# Fitting a nanobody to the strands of a thioesterase

The starting design is a 113-residue nanobody that sits across the strands and neighbouring loops of a thioesterase from Actinomycetes. All structures here are computed, and every effect on binding is a prediction drawn from them, with nothing measured.

Target sequence: MMNAAMEQTIPPAHKMGIKVVEAGRGHGVASVPIKGNGNHFGVVYAGVQFTVAEMLGGVIALATFDPAKYYPLVKNVDIKFTGMARSDLRAEADLGEDDIARIEAEAAEKGKADFVLDAVVSDEGGQTVSVTHGLYQLRAHGR

Starting nanobody: QVQLVESGGGLVQPGRSLRLSCAASGYTVSTKRVAWYRQAPGKQRELVASISSRGYTHYADSVKGRFTISRDNGKNTVYLQMNSLKPEDTAVYYCNVQALQYWGQGTQVTVSS

Co-folded model of the target and the binder:
């Protein structure tokens, strides 16, 4: 479902070959191939690493909060490149149950709630190649 | 000041078990993905296991079915239960808070017949 909608909702991510691997309450995993996404050094382009990590905000929000009531926005993302991305990549992020409860209550009461996701991007050997610290916002529709 | 302290390593015979602990101080790890890595002499550091804040786990193929990662958020600690140990498991084991890149000092595990 999320993968089928990606072409319409985030065409650049679709063109990169990004796939949602897992999506559930407070949990998201996406993958991206190196084929077609390498830079002139044979490393996955920094913008591709950013994209596969950043999009987890939307994936987790859609899997966690009622999309008839809420939608997510990104406000800020800090990315650090900590290793050489020379393979297909996997991005993961999580949102704890206490945070989920706070976010939903705040968005219901005030029409919006900020939340933080820390994503880890790993190569095929499990080595971390980049990390993100993302500030997102859940917004109530019509408010 | 953030510190990660690994413990529970030692010298054991093949087929035996060890439980490693990664205790965090100066920081609460309950909201973070924590991983165990290992490095044998002359080899690259490799991922052994990871656990998300929600309890999702991942294991290297070489340890799957023998090792179990778990967390006790009340004690701010992550564990690695290592069963059916083999000489190939000999390494220094490190815990790591992946998003923050905090590393412990490591604990030696030696499996020798």
């Amino acid at each position: 479902m999320m993968n089928a909608a990606m072409e319409q909702t985030i065409p650049p991510a679709h063109k990169m070959g990004i796939k949602v691997v897992e999506a559930g309450r407070g949990h998201g995993v996406a993958s991206v191939p190196i084929k077609g996404n390498g830079n002139h050094f044979g490393v996955v382009y920094a913008g591709v690493q950013f994209t596969v990590a950043e999009m987890l905000g939307g994936v987790i929000a859609l899997a966690t909060f009622d999309p008839a009531k809420y939608y997510p926005l990104v406000k800020n993302v800090d990315i650090k490149f900590t290793g050489m991305a020379r393979s297909d990549l996997r991005a993961e992020a999580d949102l704890g149950e206490d945070d989920i409860a706070r976010i939903e209550a705040e968005a219901a009461e005030k029409g919006k709630a900020d939340f933080v996701l820390d994503a880890v991007v790993s190569d095929e050997g499990g080595q971390t190649v980049s990390v993100t610290h993302g500030l997102y916002q859940l917004r109530a529709h019509g408010r | 000041q953030v510190q990660l302290v690994e413990s529970g390593g030692g010298l054991v015979q093949p087929g035996r078990s060890l439980r490693l602990s990664c205790a965090a101080s100066g920081y609460t790890v309950s909201t973070k993905r924590v991983a165990w890595y290992r490095q044998a002499p002359g080899k690259q550091r490799e991922l052994v296991a990871s656990i998300s804040s929600r309890g999702y786990t991942h294991y290297a193929d070489s340890v799957k079915g023998r090792f179990t990662i778990s967390r006790d958020n009340g004690k701010n600690t992550v564990y690695l239960q290592m069963n059916s140990l083999k000489p190939e498991d000999t390494a220094v084991y490190y815990c790591n808070v992946q998003a923050l890149q905090y590393w412990g000092q490591g604990t030696q595990v030696t499996v020798s017949s």

Numbering runs sequentially along each chain, without an antibody scheme. In the binder's CDR1 loop, K32 forms a salt bridge with target D118, and R33 with target E92 and D94. CDR2 lies by target H27 and D94, and CDR3 by target D118 and V120. The binder's framework residues Y37, R45 and L47 meet the target loop at G126 and Q127.

Each trial edits the reference, meaning the best nanobody so far.

## CDR2 and its neighbouring loops

Trial 1 combines R33Y, R54P and Y56F. R33 pairs with target E92 and D94, R54 with target E97, and Y56 rests against target H27. Is the effect on affinity positive, negative or null?

Result: Negative, in the prediction. The variant has no dependable placement. Removing two arginines that face acidic residues is a plausible cause, though no edit is isolated.

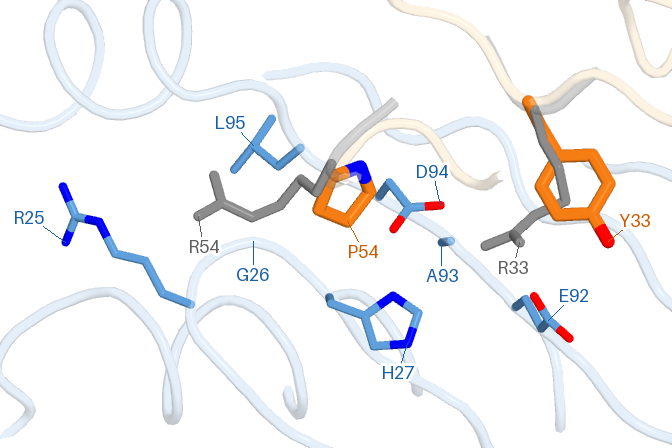
R54P and R33Y overlaid on the reference pose near target R25, E92 and D94, with old side chains gray, new ones orange and target residues blue. In every panel, a dashed line is a polar contact in that particular model; only those that persist from model to model count as bonds in the text.

Trial 2 makes S52A and Y56T. S52 hydrogen-bonds to target D94, while Y56 leans on target H27. What happens to the interaction?

Result: It is predicted to loosen. The new contacts are uncertain, and either the lost hydroxyl or the lost ring could be responsible.

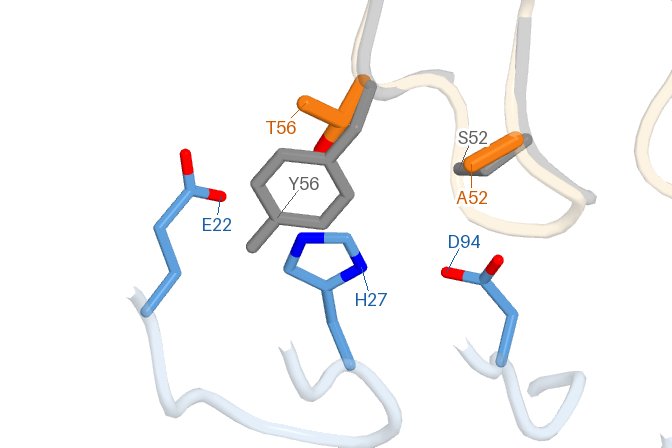
Y56T and S52A overlaid near target E22, H27 and D94.

Trial 3 brings S53W, Y56Q and Q98F. S53 grazes target D94 through G96, Y56 meets target H27, and Q98 lies against target V120. Is this a gain or a loss for binding?

Result: Seemingly a loss, as modelled. No clear docking emerges. Tryptophan may be too bulky here, but the other edits could matter too.

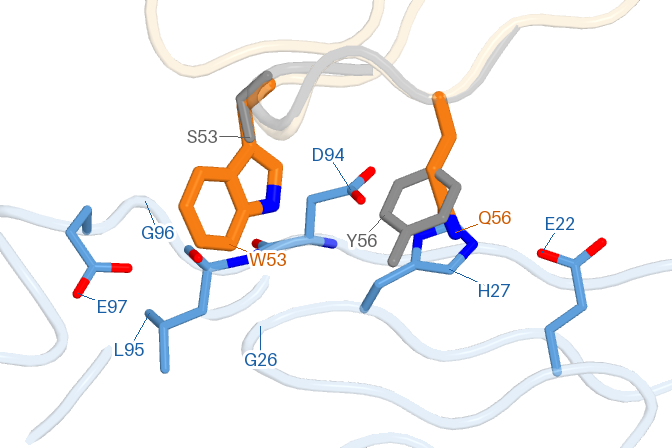
S53W and Y56Q overlaid near target H27, D94 and G96.

Trial 4 tries R54N, A99F and Q101H. R54 bridges to target E97, A99 touches target D118, and Q101 skims target T82 and T128. Is the effect positive, negative or null?

Result: Negative for computed affinity. With the binding position unresolved, contacts cannot explain why.

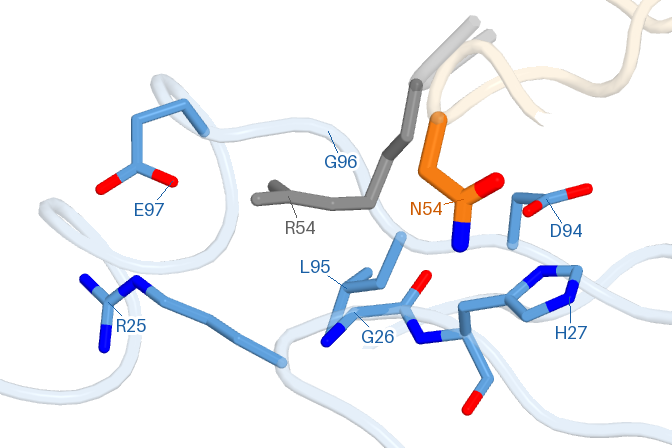
R54N overlaid near target R25, D94 and E97.

## Around target D118

Trial 5 makes only A99Q, lengthening the small side chain beside target D118. What does this do to the interaction?

Result: It tightens the modelled interaction, and A99Q joins the reference. Q99 keeps target D118 and also reaches V120, so glutamine probably covers more of the strand while staying polar beside an acid. Elsewhere, binder R54 trades packing against target R25 for D94.

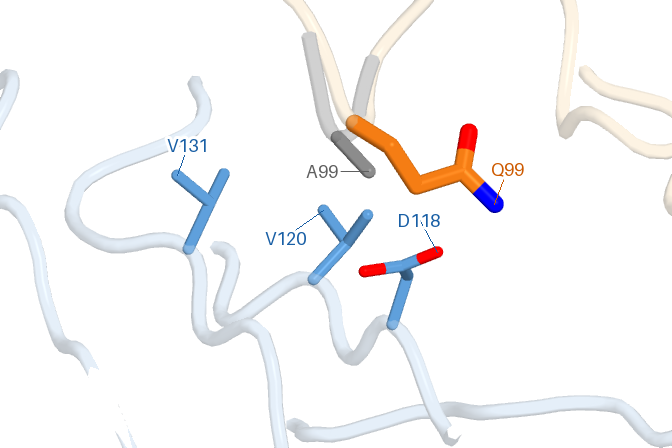
A99Q with target D118, V120 and V131.

Trial 6 is K32R, which keeps the positive charge of the lysine paired with target D118. Would you call it a gain or a loss?

Result: A large predicted loss. The nanobody cannot be placed reliably. Charge alone seems insufficient, and arginine's broader tip may not fit where lysine does.

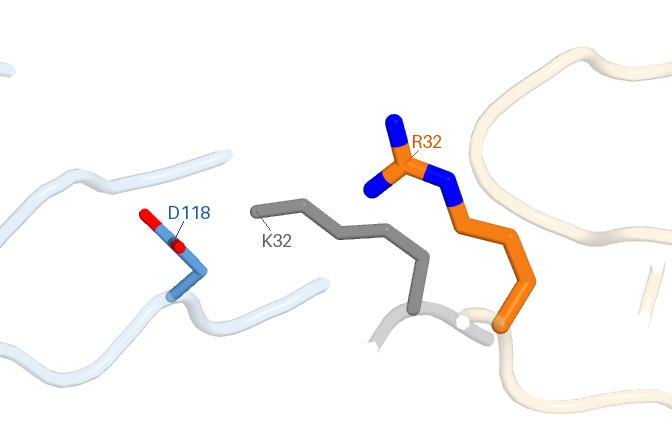
K32R with target D118.

## The CDR2 and CDR3 contacts

Trial 7 combines S53E, R54S and Y56V. S53 brushes target D94, and Y56 contacts target H27. R54 pairs with target E97 and hydrogen-bonds to the target backbone at R25 and L95. Is the effect on affinity positive, negative or null?

Result: Strongly negative, as computed. The geometry is uncertain. A glutamate near target D94 could be repelled, and losing the tyrosine ring could add to the cost.

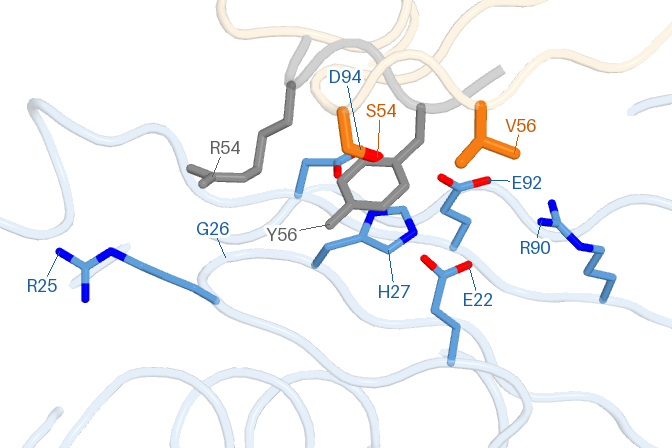
R54S and Y56V with target R25, H27 and D94.

Trial 8 tests Q101H alone. In the current reference, Q101 sits against target T128 and hydrogen-bonds to it. How does the interaction respond?

Result: It is predicted to loosen sharply. No trustworthy arrangement appears. Histidine's rigid ring may be unable to reproduce the flexible glutamine's fit.

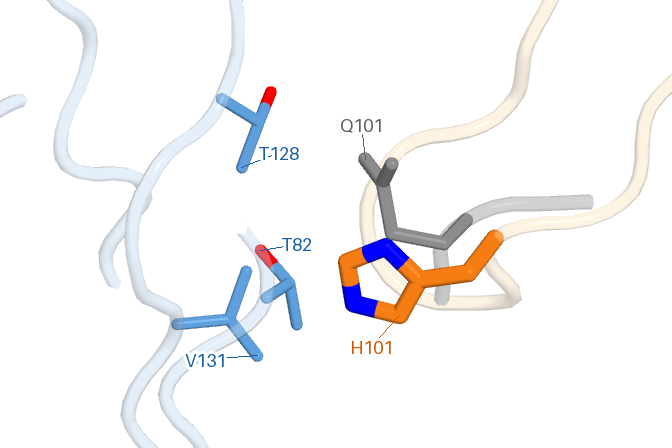
Q101H overlaid near target T82, T128 and V131.

Trial 9 pairs S53K with Y56F. S53 only just reaches target D94, and Y56 lies on target H27. Does binding gain or lose?

Result: It loses heavily in the prediction, with no settled docking. A positive charge near an acid sounds attractive, but lysine's length or the missing tyrosine hydroxyl may outweigh that.

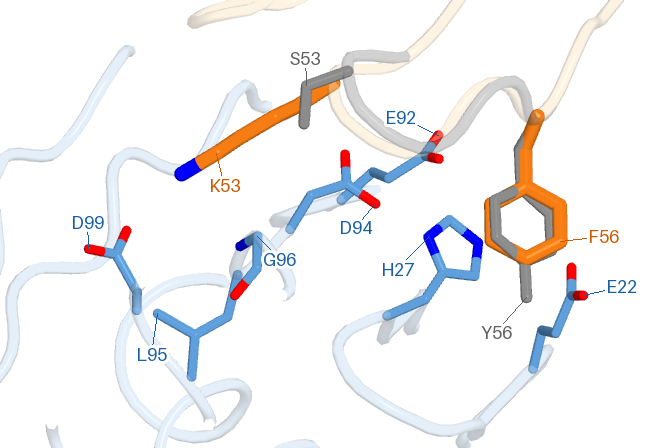
Y56F and S53K overlaid near target H27 and D94.

Trial 10 makes S52Q, Y56H and Q99H. S52 now grazes target E92 and D94, Y56 meets target H27, and Q99 covers target D118 and V120. Is the effect positive, negative or null?

Result: Strongly negative for predicted affinity. The new contacts are too uncertain to single out a cause.

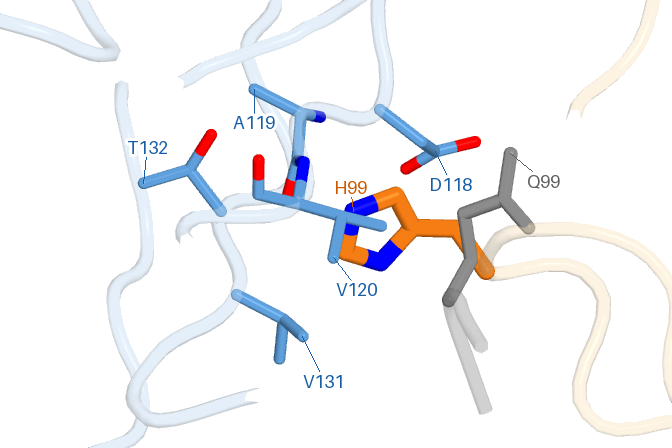
Q99H with target D118, V120 and V131.

Trial 11 is S53Y, putting a ring in place of the serine that skims target D94. What does it do to the interaction?

Result: It greatly loosens the modelled interaction, leaving the placement in doubt. Tryptophan, glutamate and lysine here also appear in losing variants, which suggests there is little room.

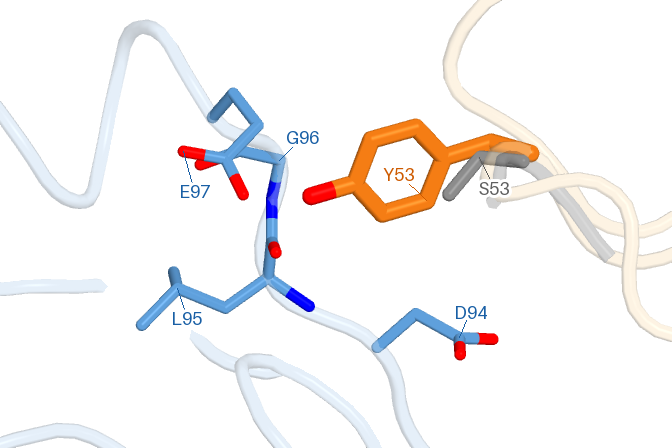
S53Y overlaid near target D94, L95 and G96.

Trial 12 is S52G, removing a side chain that lightly touches target E92 and D94. Is that a gain or a loss?

Result: Seemingly a gain in computed binding, and S52G is carried forward. G52 still brushes target D94, while binder H58 gains contact with target R90. Glycine may let the loop settle differently, bringing a benefit several residues away.

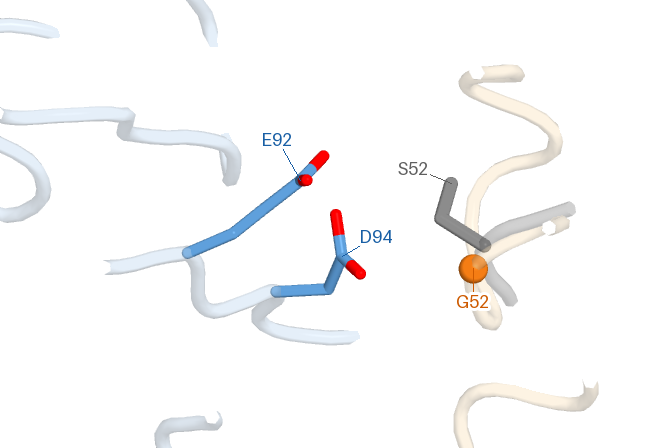
S52G with target E92 and D94.

Trial 13 combines Y56Q and Q101Y. Y56 rests on target H27, while Q101 contacts target T82 and hydrogen-bonds to T128. Is the effect on affinity positive, negative or null?

Result: Strongly negative, by prediction, and no firm pose emerges. A ring at position 101 may again fit poorly, although Y56Q could contribute.

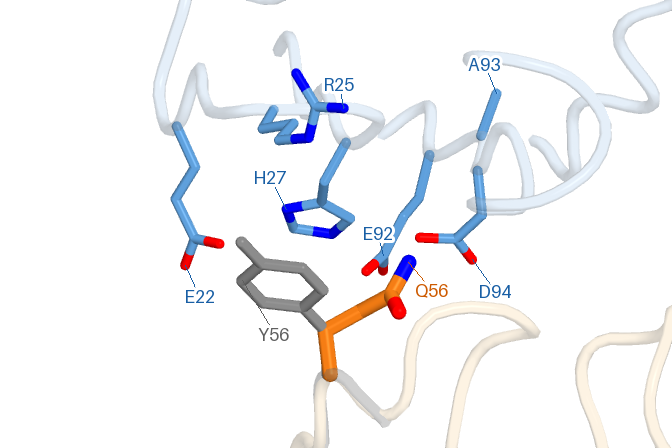
Y56Q overlaid near target E22, H27 and E92.

Trial 14 makes S53A and R54S. S53 grazes target D94. R54 has its backbone hydrogen bonds and its salt bridge to target E97, and lies close to the positive target R25. What happens to the interaction?

Result: It is predicted to tighten greatly, and both edits enter the reference. S54 hydrogen-bonds to target D94 and nestles against G26, A53 skims target D94 and G96, and binder Y56 adds target E22 and V29.

Relief from charge repulsion and a closer fit may outweigh the lost salt bridge, though neither edit can take sole credit. R54S also appears in trial 7, so that loss probably owes more to its companion edits or the earlier reference.

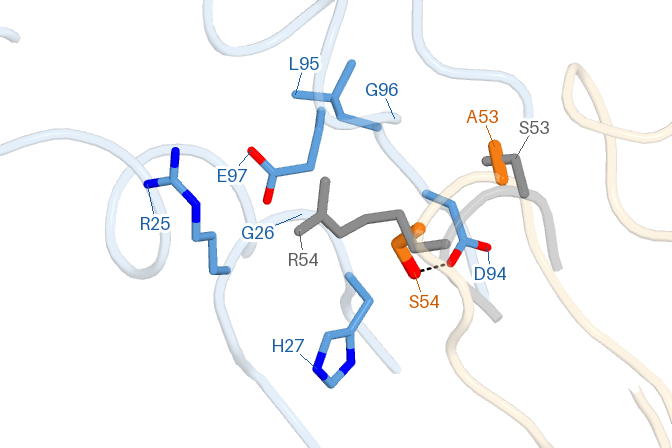
R54S and S53A with target R25, G26, D94 and E97.

## Across target R90, D94 and V120

Trial 15 tries S54D and Q98K. S54 hydrogen-bonds to target D94, and Q98 touches target V120. Would you expect a gain or a loss?

Result: A large loss in modelled binding. The contacts cannot be read with confidence, but an acid facing target D94 and a charge beside nonpolar V120 are both plausible liabilities.

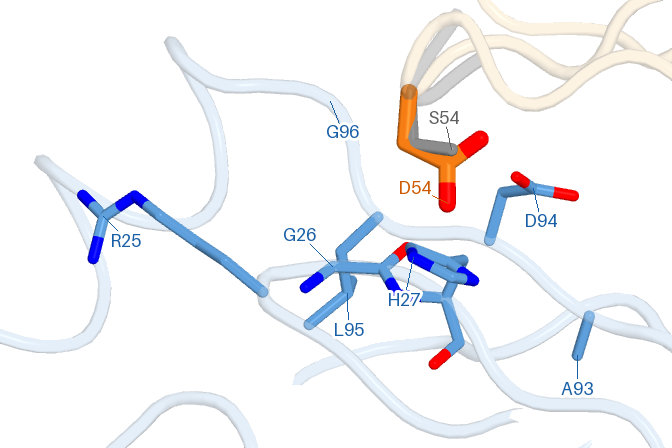
S54D overlaid near target G26 and D94.

Trial 16 brings H58D, Q98P and L100D. H58 hydrogen-bonds to target R90, Q98 lies against target V120, and L100 has no consistent partner. Is the effect positive, negative or null?

Result: Positive for predicted affinity, and all three edits are kept. D58 forms a salt bridge with target R90, despite sitting near the like-charged E92. P98 retains target V120, and D100 makes no lasting contact. Binder Q101 picks up target T82, while Y56 loses target V29. The salt bridge is an appealing explanation, but it is not tested alone.

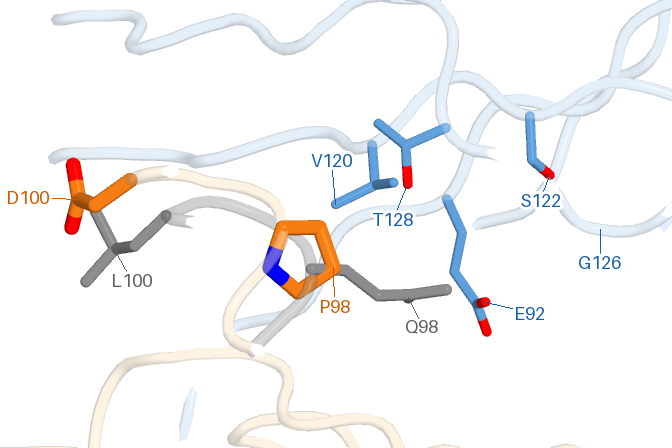
Q98P and L100D with target V120, S122 and T128.

Trial 17 makes R33M, D58N and P98D. R33 pairs with target E92 and D94, D58 with target R90, and P98 rests on target V120. What does this do to the interaction?

Result: It loosens the computed interaction severely, with no reliable docking. Neutralising two salt-bridging residues and placing an acid beside valine could each contribute.

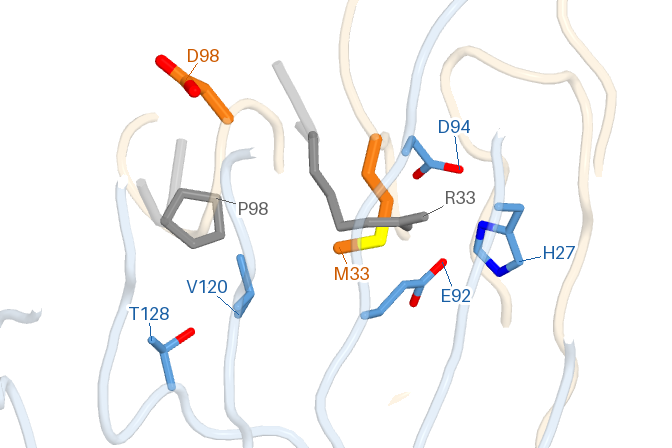
R33M and P98D with target E92, D94 and V120.

## The whole interface

The best design comes from trial 16 and carries S52G, S53A, R54S, H58D, Q98P, A99Q and L100D. It is predicted to bind far better than the start, and its interface is modelled with confidence.

Final nanobody: QVQLVESGGGLVQPGRSLRLSCAASGYTVSTKRVAWYRQAPGKQRELVASIGASGYTDYADSVKGRFTISRDNGKNTVYLQMNSLKPEDTAVYYCNVPQDQYWGQGTQVTVSS

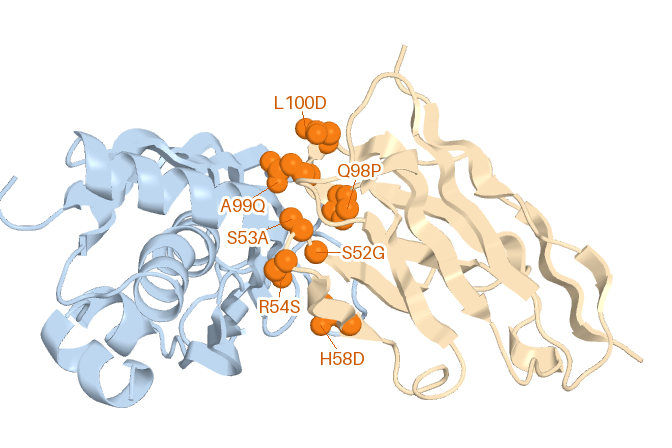
The final complex, with the target pale blue, the binder pale orange and side chains that differ from the start as orange spheres.

The predictions favor matching charges along the target's strands: binder K32 against target D118, R33 against target E92 and D94, and D58 against target R90. They favor small residues at binder positions 52 to 54, with S54 hydrogen-bonding to target D94. Binder Y56 covers target E22 and H27, and every variant replacing it fares worse, although none changes it alone.

In CDR3, the favored design puts uncharged P98 on target V120 and Q101 by target T82. Its Q99 contacts target D118 and V131 and hydrogen-bonds to the backbone of T132. The unedited framework residues Y37, R45 and L47 still hold the target loop at G126 and Q127.

The predictions argue against arginine at binder position 32, bulk at 53 and rings at 101. More tentatively, since the evidence comes from combined edits, they also discourage an acid at 54, a charge at 98 and the loss of R33.